Shaping a minibinder for a PilZ domain

The binder covers a stretch of β-strands on a PilZ domain-containing protein from Planctomycetota, where exposed nonpolar side chains lie among acidic and basic ones.

Target sequence: MSEERRVSPRFGTNFPVTLYVDGNTFPANSINLSERGVCCETTEYFPSFTPVKITLDLPVKNETVEGFGIIVRVRNGMSAGAKGKTYLTSIHFDDIDSDERQKIATYLSVAGNINVG

The starting binder, a helical protein of 92 residues: MDEELKKKLEKALEKGDPIGVLGYLMQYLEKKGPDEELKKFIERNFEVIKKVLQENGFTEVKTPEDLIKWMKENRDKISDEFLRKLGFDPLN

Here is the predicted structure of the unmutated complex.
Amino acid sequence: MSEERRVSPRFGTNFPVTLYVDGNTFPANSINLSERGVCCETTEYFPSFTPVKITLDLPVKNETVEGFGIIVRVRNGMSAGAKGKTYLTSIHFDDIDSDERQKIATYLSVAGNINVG
Amino acid sequence: MDEELKKKLEKALEKGDPIGVLGYLMQYLEKKGPDEELKKFIERNFEVIKKVLQENGFTEVKTPEDLIKWMKENRDKISDEFLRKLGFDPLN
Repeated sequence: MSEERRVSPRFGTNFPVTLYVDGNTFPANSINLSERGVCCETTEYFPSFTPVKITLDLPVKNETVEGFGIIVRVRNGMSAGAKGKTYLTSIHFDDIDSDERQKIATYLSVAGNINVG
Repeated sequence: MDEELKKKLEKALEKGDPIGVLGYLMQYLEKKGPDEELKKFIERNFEVIKKVLQENGFTEVKTPEDLIKWMKENRDKISDEFLRKLGFDPLN
């Protein structure tokens, strides 16, 4: 019940993310990344529980990760007053193949954030 | 038309992913409303849905009707507390 095993370490990031929603493509930039999800700054509002296909252009070896997620939270973006409306869009990874998930895990270890030597 | 949605929902049930389960159910509810197909799906799968939610700390839903009501009332809101009860740390 009160197991805290679900807390994923967060890592600040800034790499291109592409959201595919209802046949349309929306560019965004990541804010942070974990094995369970990504938070992006988007210029479009997507309601919570919107399914998305996502592409992450990881800055390591030019690897691209493709997968599916669910939008779980949307908040006002950090640049809302400076450049018009933006949103912080949090996406839970729902369906990412093990090969793609491994790319995320490798990136998180290699980005020099914390651990793995 | 929504065959992809149903496949995703079934996958989330198999994985025991409460965010996926709720996400696809809420998406169905928003697109189609609480029609008979949704009600039958929830009734047929309720023991599995309930188990997935309870195993992740979500115990507010006791019947299929409770689930539909909860989704209607909370479709636009997911709190940090709710996410934590489901075992996720909301990314900030």

At the outset, the binder's second helix lies across target F49, P51, I70, V72 and H92. Its first helix meets target F68, D94 and D95, and its fifth reaches target R73. Each candidate makes one or more swaps in the baseline, the best binder design so far. All structures and binding effects here are computed rather than measured, so they may be mistaken.

Problem: Do A to K at position 12 and D to Y at position 80 cost any binding?

Solution: Yes, a large loss is predicted. In the baseline, A12 in helix 1 grazes target D94, and D80 in helix 5 forms a salt bridge with target R73. The candidate cannot be placed reliably on the target. Losing the charge pair may matter, but neither swap is tested alone.

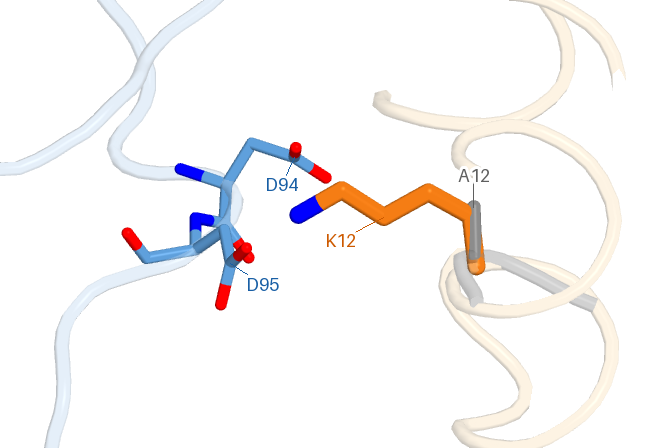
A to K at position 12, laid onto the earlier pose near target D94 and D95, with the old side chain gray, the new orange and target residues blue. In every panel, a dashed line is a polar contact in that particular model; the text goes by what most predictions agree on, which may be fewer bonds.

Problem: Does N to Q at position 92 make the binder bind better?

Solution: No, predicted binding stays about the same, and the baseline stands. This last residue of the binder's tail brushes target N32 and R73. The longer glutamine also reaches target R10, C39 and S90, but only lightly.

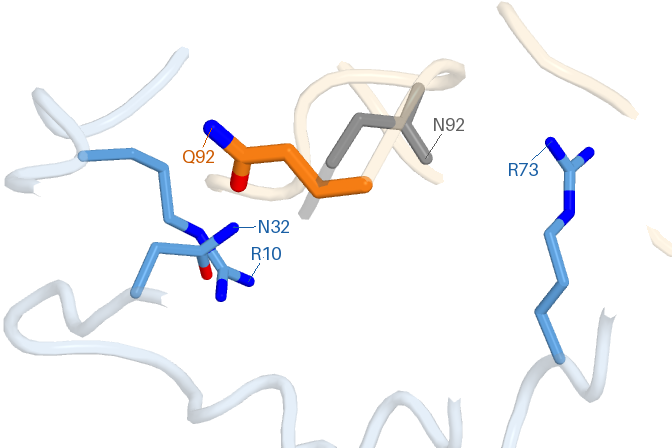
N to Q at position 92, with target R10, N32 and R73.

Problem: Judge I to L at position 19: does binding drop?

Solution: Yes, it is predicted to drop sharply. Binder I19 in helix 2 rests against target I70, V72 and H92, whereas leucine yields no dependable complex. The two side chains are equal in size but branch differently, suggesting that shape matters in these surroundings.

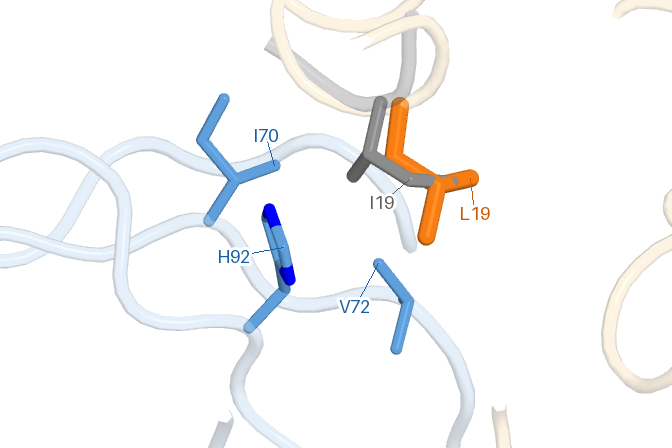
I to L at position 19, with target I70, V72 and H92.

Problem: Is weaker binding predicted for K to R at position 8, L to E at position 91 and N to Q at position 92?

Solution: No, better binding is predicted, and this becomes the baseline. In helix 1, R8 keeps lysine's contact with target F68 and salt bridge to target D95. In the tail, E91 lightly meets target R10 and R73, basic neighbors that plausibly suit an acid, where leucine only grazed R73. Binder Q92 now leans on target R10 and hydrogen-bonds through its backbone to target N32. Binder R75 also gains a hydrogen bond to the backbone of target F49. Since Q92 alone changes little, the gain probably needs at least one of its companions.

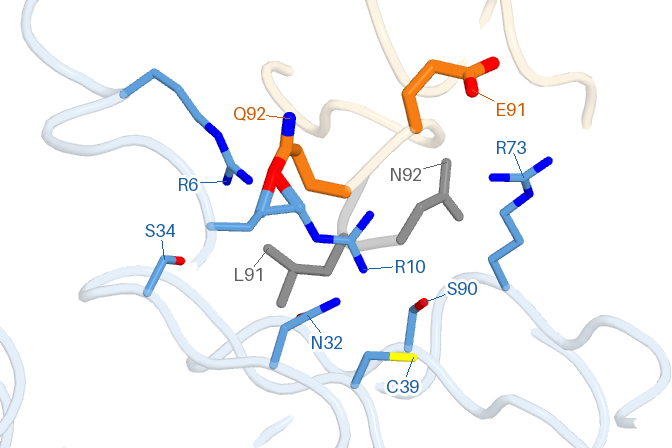
N to Q at position 92 and L to E at position 91, with target residues including R10, N32 and R73.

Problem: Is the candidate with L to E at position 22, G to I at position 23 and E to D at position 91 predicted to be the better binder?

Solution: No, it is predicted to be far worse, with no trustworthy placement. In helix 2, baseline L22 sits against target F49, and G23 skims target F49, P51 and I70. Charge or bulk may disturb this nonpolar patch, though the shorter acid in the tail could contribute.

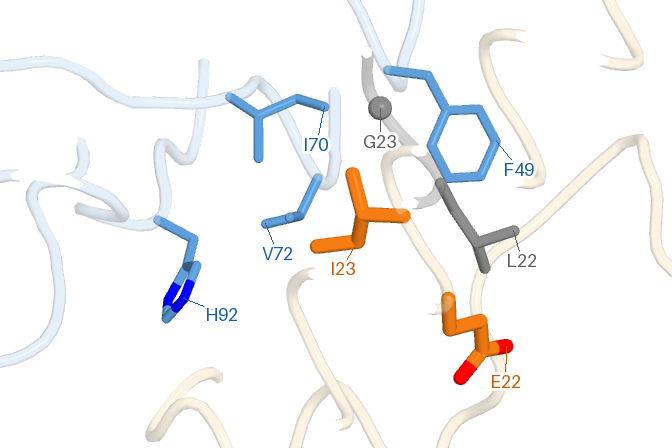
G to I at position 23 and L to E at position 22, with target F49, I70, V72 and H92.

Problem: Is the interaction likely to be reinforced by D to L at position 17, G to M at position 23 and E to N at position 91?

Solution: No, it is predicted to be badly undermined, and no clear binding arrangement emerges. Leucine cannot make the hydrogen bond from binder loop residue D17 to target H92. Methionine may also crowd the interface, and asparagine removes a charge near target R10 and R73.

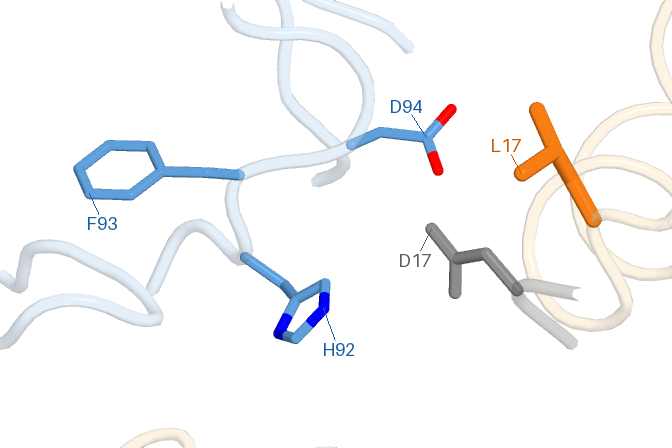
D to L at position 17, with target H92, F93 and D94.

Problem: Is there a cost to D to E at position 17, Y to D at position 24 and F to Y at position 88?

Solution: Yes, a heavy one is predicted, and the binder's placement becomes uncertain. Baseline Y24 in helix 2 covers target P51, I70 and D94 and hydrogen-bonds to D94. Aspartate would remove the ring and set one acid near another. The loop swaps may also upset D17 against target H92 and F88 against target V72 and S90.

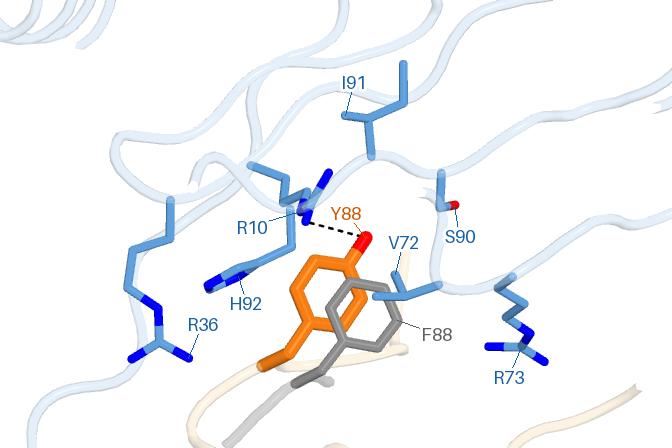
F to Y at position 88, with target residues including V72, R73 and S90.

Problem: Does Q to V at position 27 improve binding?

Solution: No, modelled binding is worse. Both residues touch target P51 from helix 2, but binder R75 loses its hydrogen bond to the backbone of target F49. Nonpolar contact alone seems insufficient at position 27.

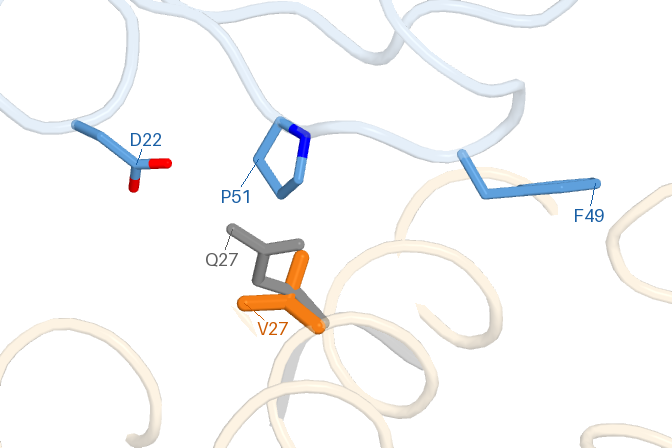
Q to V at position 27, with target D22, F49 and P51.

Problem: Judge K to Y at position 15, M to L at position 26 and I to L at position 78: does binding drop?

Solution: Yes, a steep drop is computed. In helix 1, Y15 trades lysine's hydrogen bond to the backbone of target D94 for one to D95, lying against both. Binder L26 in helix 2 still meets target F49, but loop residue 78 and L22 lose it. Binder R8 finds new contacts but gives up its salt bridge to target D95, and I19 leaves target I70. Thinner nonpolar packing may explain the drop.

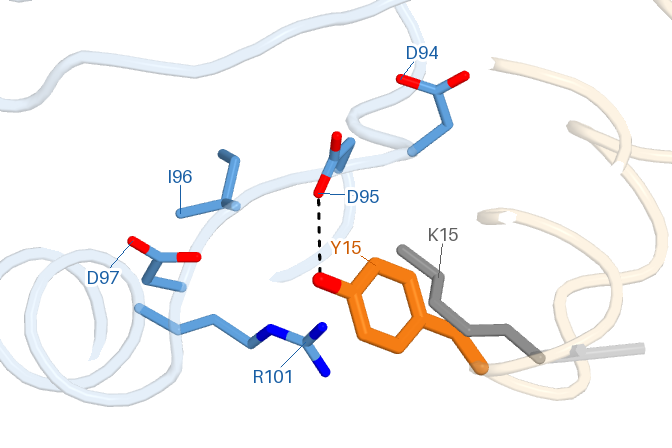
K to Y at position 15, with target residues including D94, D95 and R101.

Problem: Is weaker binding expected from K to G at position 15, R to Q at position 75 and L to M at position 83?

Solution: Yes, much weaker binding is predicted, without a credible complex to inspect. In the baseline, K15 hydrogen-bonds to the target backbone at D94, and R75 in helix 4 does so at S48 and F49. Binder L83 in helix 5 contacts target F49. Any of these could suffer, and glycine also tends to loosen helices.

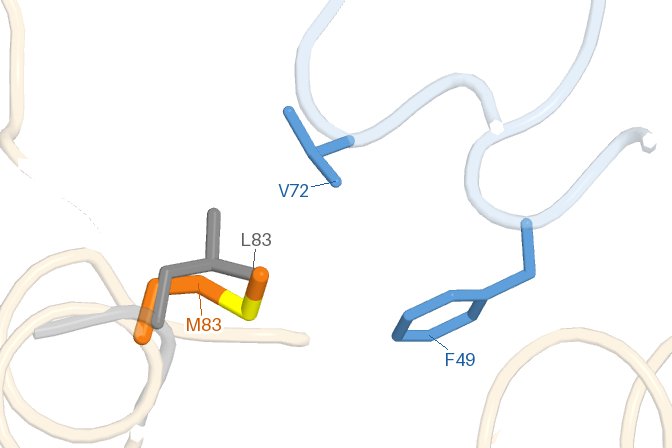
L to M at position 83, with target F49 and V72.

Problem: Is R to L at position 75 predicted to give the better binder?

Solution: No, it is predicted to be worse. Leucine cannot replace arginine's hydrogen bonds to the backbone of target S48 and F49, and merely grazes F49. Binder I19 loses target I70 and L22 loses target F49. A new salt bridge from binder E91 to target R75 apparently does not compensate.

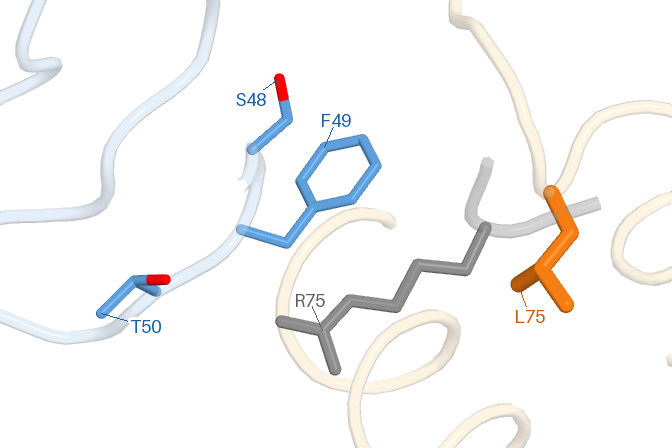
R to L at position 75, with target S48, F49 and T50.

Problem: Are I to L at position 19 and L to F at position 22 likely to reinforce the interaction?

Solution: Yes, it is predicted to strengthen, and both swaps enter the baseline. Binder L19 contacts target V72 and H92, where isoleucine met I70 and H92, and F22 sets an aromatic ring against target F49. The gain comes although binder R75 loses its bonds to the target backbone and K31 its salt bridge to target D22. Since L19 fares badly alone in the starting design, the larger neighbor may be what lets it fit.

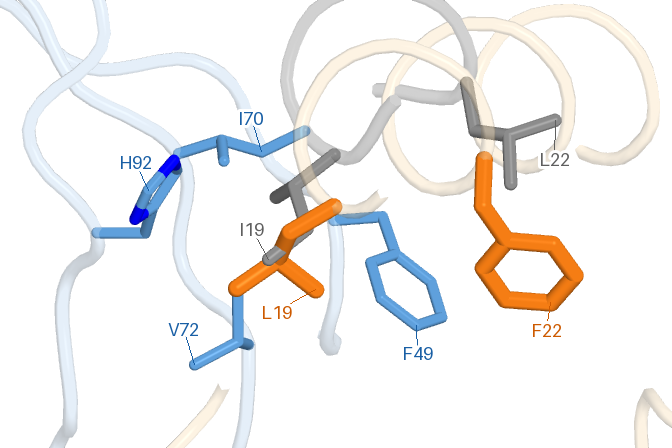
I to L at position 19 and L to F at position 22, with target F49, I70, V72 and H92.

Problem: Do R to K at position 8, F to L at position 22 and Q to N at position 92 cost anything?

Solution: Yes, predicted binding falls greatly, and no reliable placement remains. These reversals alter R8 against target F68, F22 against target F49 and the tail's light contacts. They also pair binder L19 with L22 again, which supports, without proving, the idea that L19 depends on F22.

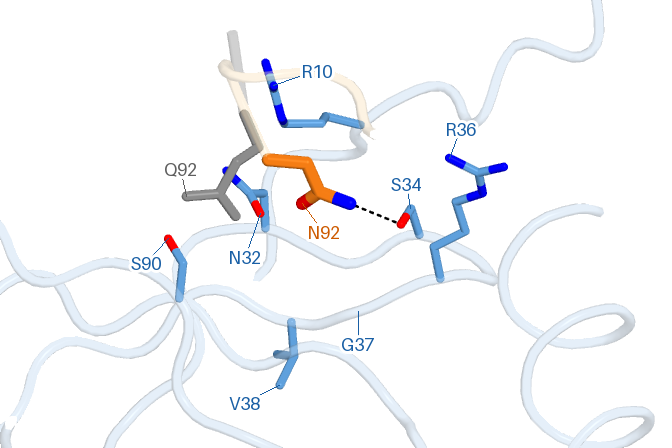
Q to N at position 92, with target residues including R10, N32 and V38.

Problem: Do D to E at position 80, L to T at position 83 and Q to R at position 92 improve binding?

Solution: No, computed binding is worse, and the binder shifts on the target. Binder E80 loses the salt bridge to target R73 despite keeping its charge, T83 still touches R73, and R92 finds no lasting partner. Binder F88 and P90 also lose target R73, which new contacts from S79 and F88 seemingly cannot offset.

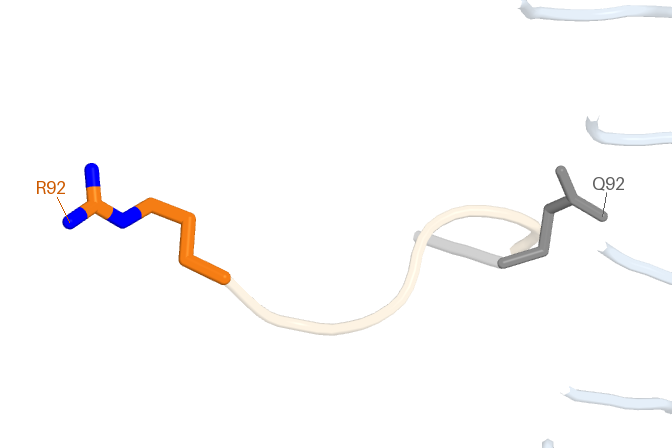
Q to R at position 92, with the old binder laid onto the new pose and no target residue near enough to draw.

Problem: Judge Q to N at position 27: does binding drop?

Solution: No, it is predicted to climb, and N27 joins the baseline. Glutamine lies against target F49 and P51. The shorter asparagine keeps P51 and hydrogen-bonds to the backbone of F49, suggesting that its amide is better placed. Binder Y24 also gains a hydrogen bond to the backbone of target G69.

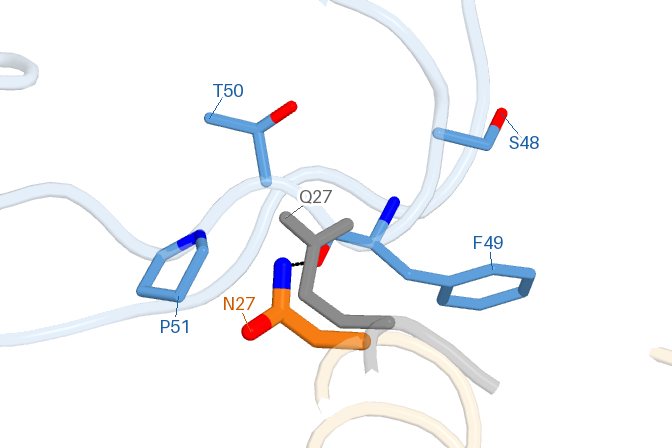
Q to N at position 27, with target S48, F49, T50 and P51.

Problem: Is D to S at position 17 expected to leave the candidate binding less well than the baseline?

Solution: Yes, weaker binding is predicted. Binder D17 touches and hydrogen-bonds to target H92, while serine, perhaps too short, holds no stable contact. Binder Y24 loses its bond to target G69, and E91 its packing against target R10. New salt bridges from binder K15 and K31 appear not to make up the difference.

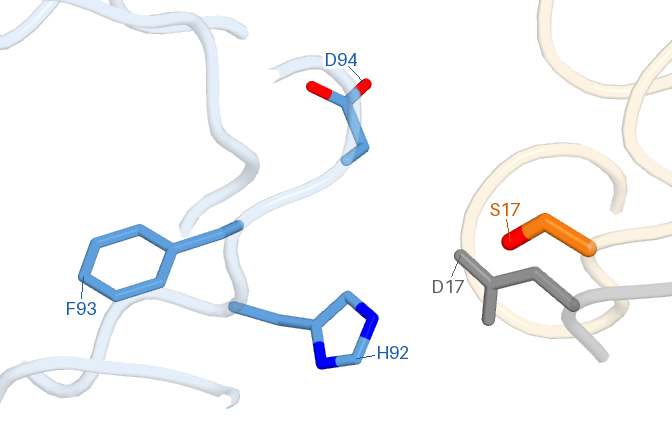
D to S at position 17, with target H92, F93 and D94.

Problem: Is M to I at position 26 predicted to give the better binder?

Solution: No, it is predicted to be worse. Both side chains meet target F49, so the local contacts do not explain the result. Elsewhere, binder Y24 loses its bond to target G69, while binder K31 and R75 gain contacts.

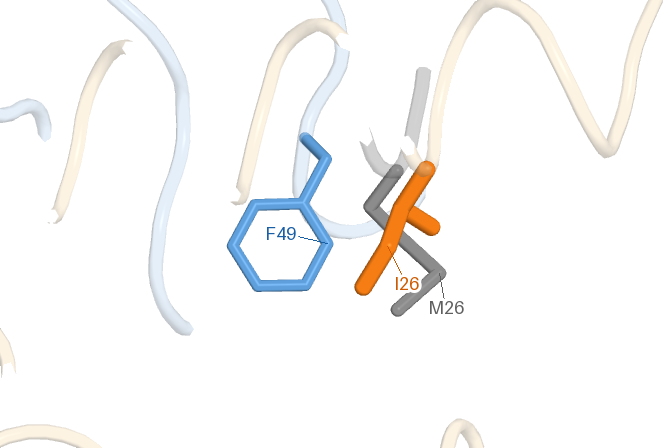
M to I at position 26, with target F49.

Problem: Is L to A at position 19 likely to reinforce the interaction?

Solution: No, severe weakening is predicted. Alanine gives up leucine's contacts with target V72 and H92, and binder D17 loses its hold on H92 too, although F88 now meets it. A larger side chain at 19 probably both covers this patch and steadies the neighboring loop.

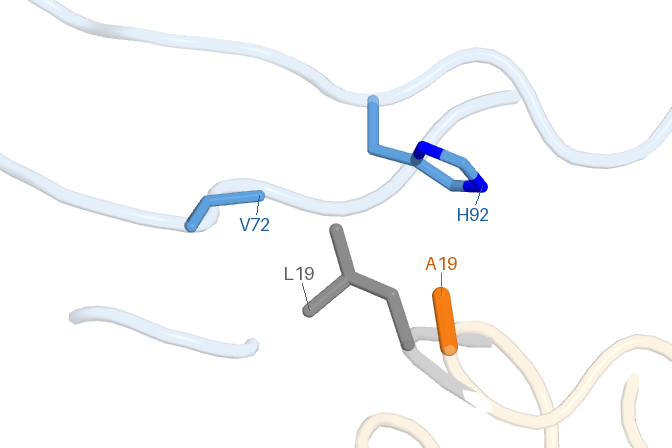
L to A at position 19, with target V72 and H92.

Problem: Do N to E at position 56 and I to W at position 78 cost any binding?

Solution: Yes, a large loss is predicted. Position 56 in helix 3 has no consistent target contact either way, and W78 meets target F49 as isoleucine does. However, binder Y24 loses its bond to target G69, and F88 and E91 lose packing against target R73 and R10, respectively. The bulky ring may nudge the interface, but E56 cannot be ruled out.

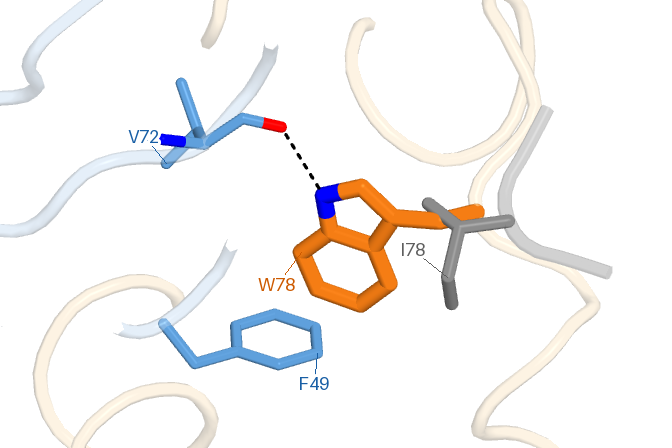
I to W at position 78, with target F49 and V72.

The best design overall is the baseline that takes in N27, and it also carries R8, L19, F22, E91 and Q92. It is predicted to bind far better than the start, with a confidently modelled interface.

Final sequence: MDEELKKRLEKALEKGDPLGVFGYLMNYLEKKGPDEELKKFIERNFEVIKKVLQENGFTEVKTPEDLIKWMKENRDKISDEFLRKLGFDPEQ

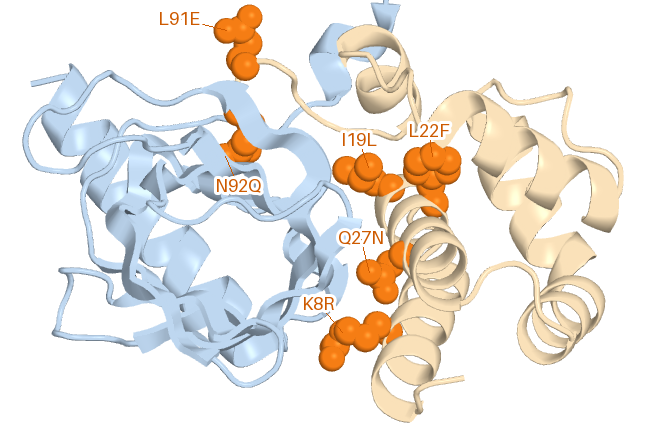
The whole final complex, with the target pale blue, the binder pale orange and side chains that differ from the start as orange spheres.

Against this target, the predictions favor a closely fitted nonpolar center: binder L19 on target V72 and H92, together with F22, M26 and I78 around target F49. Around it they favor polar groups of suitable reach, with binder D17 bonding to target H92 and N27 to the backbone of target F49. The best design also keeps binder Y24 across target P51, I70 and D94, basic side chains at 8, 11 and 15 near target F68, D94 and D95, D80 against target R73, and an acidic tail ending in glutamine beside target R10, though their separate contributions are unresolved.

The predictions disfavor alanine at 19, leucine at both 19 and 22, serine at 17, leucine at 75, and the β-branched I26 or V27. Charge at 22 or 24 and added bulk at 23 or 78 also look risky, although that evidence comes only from combined swaps.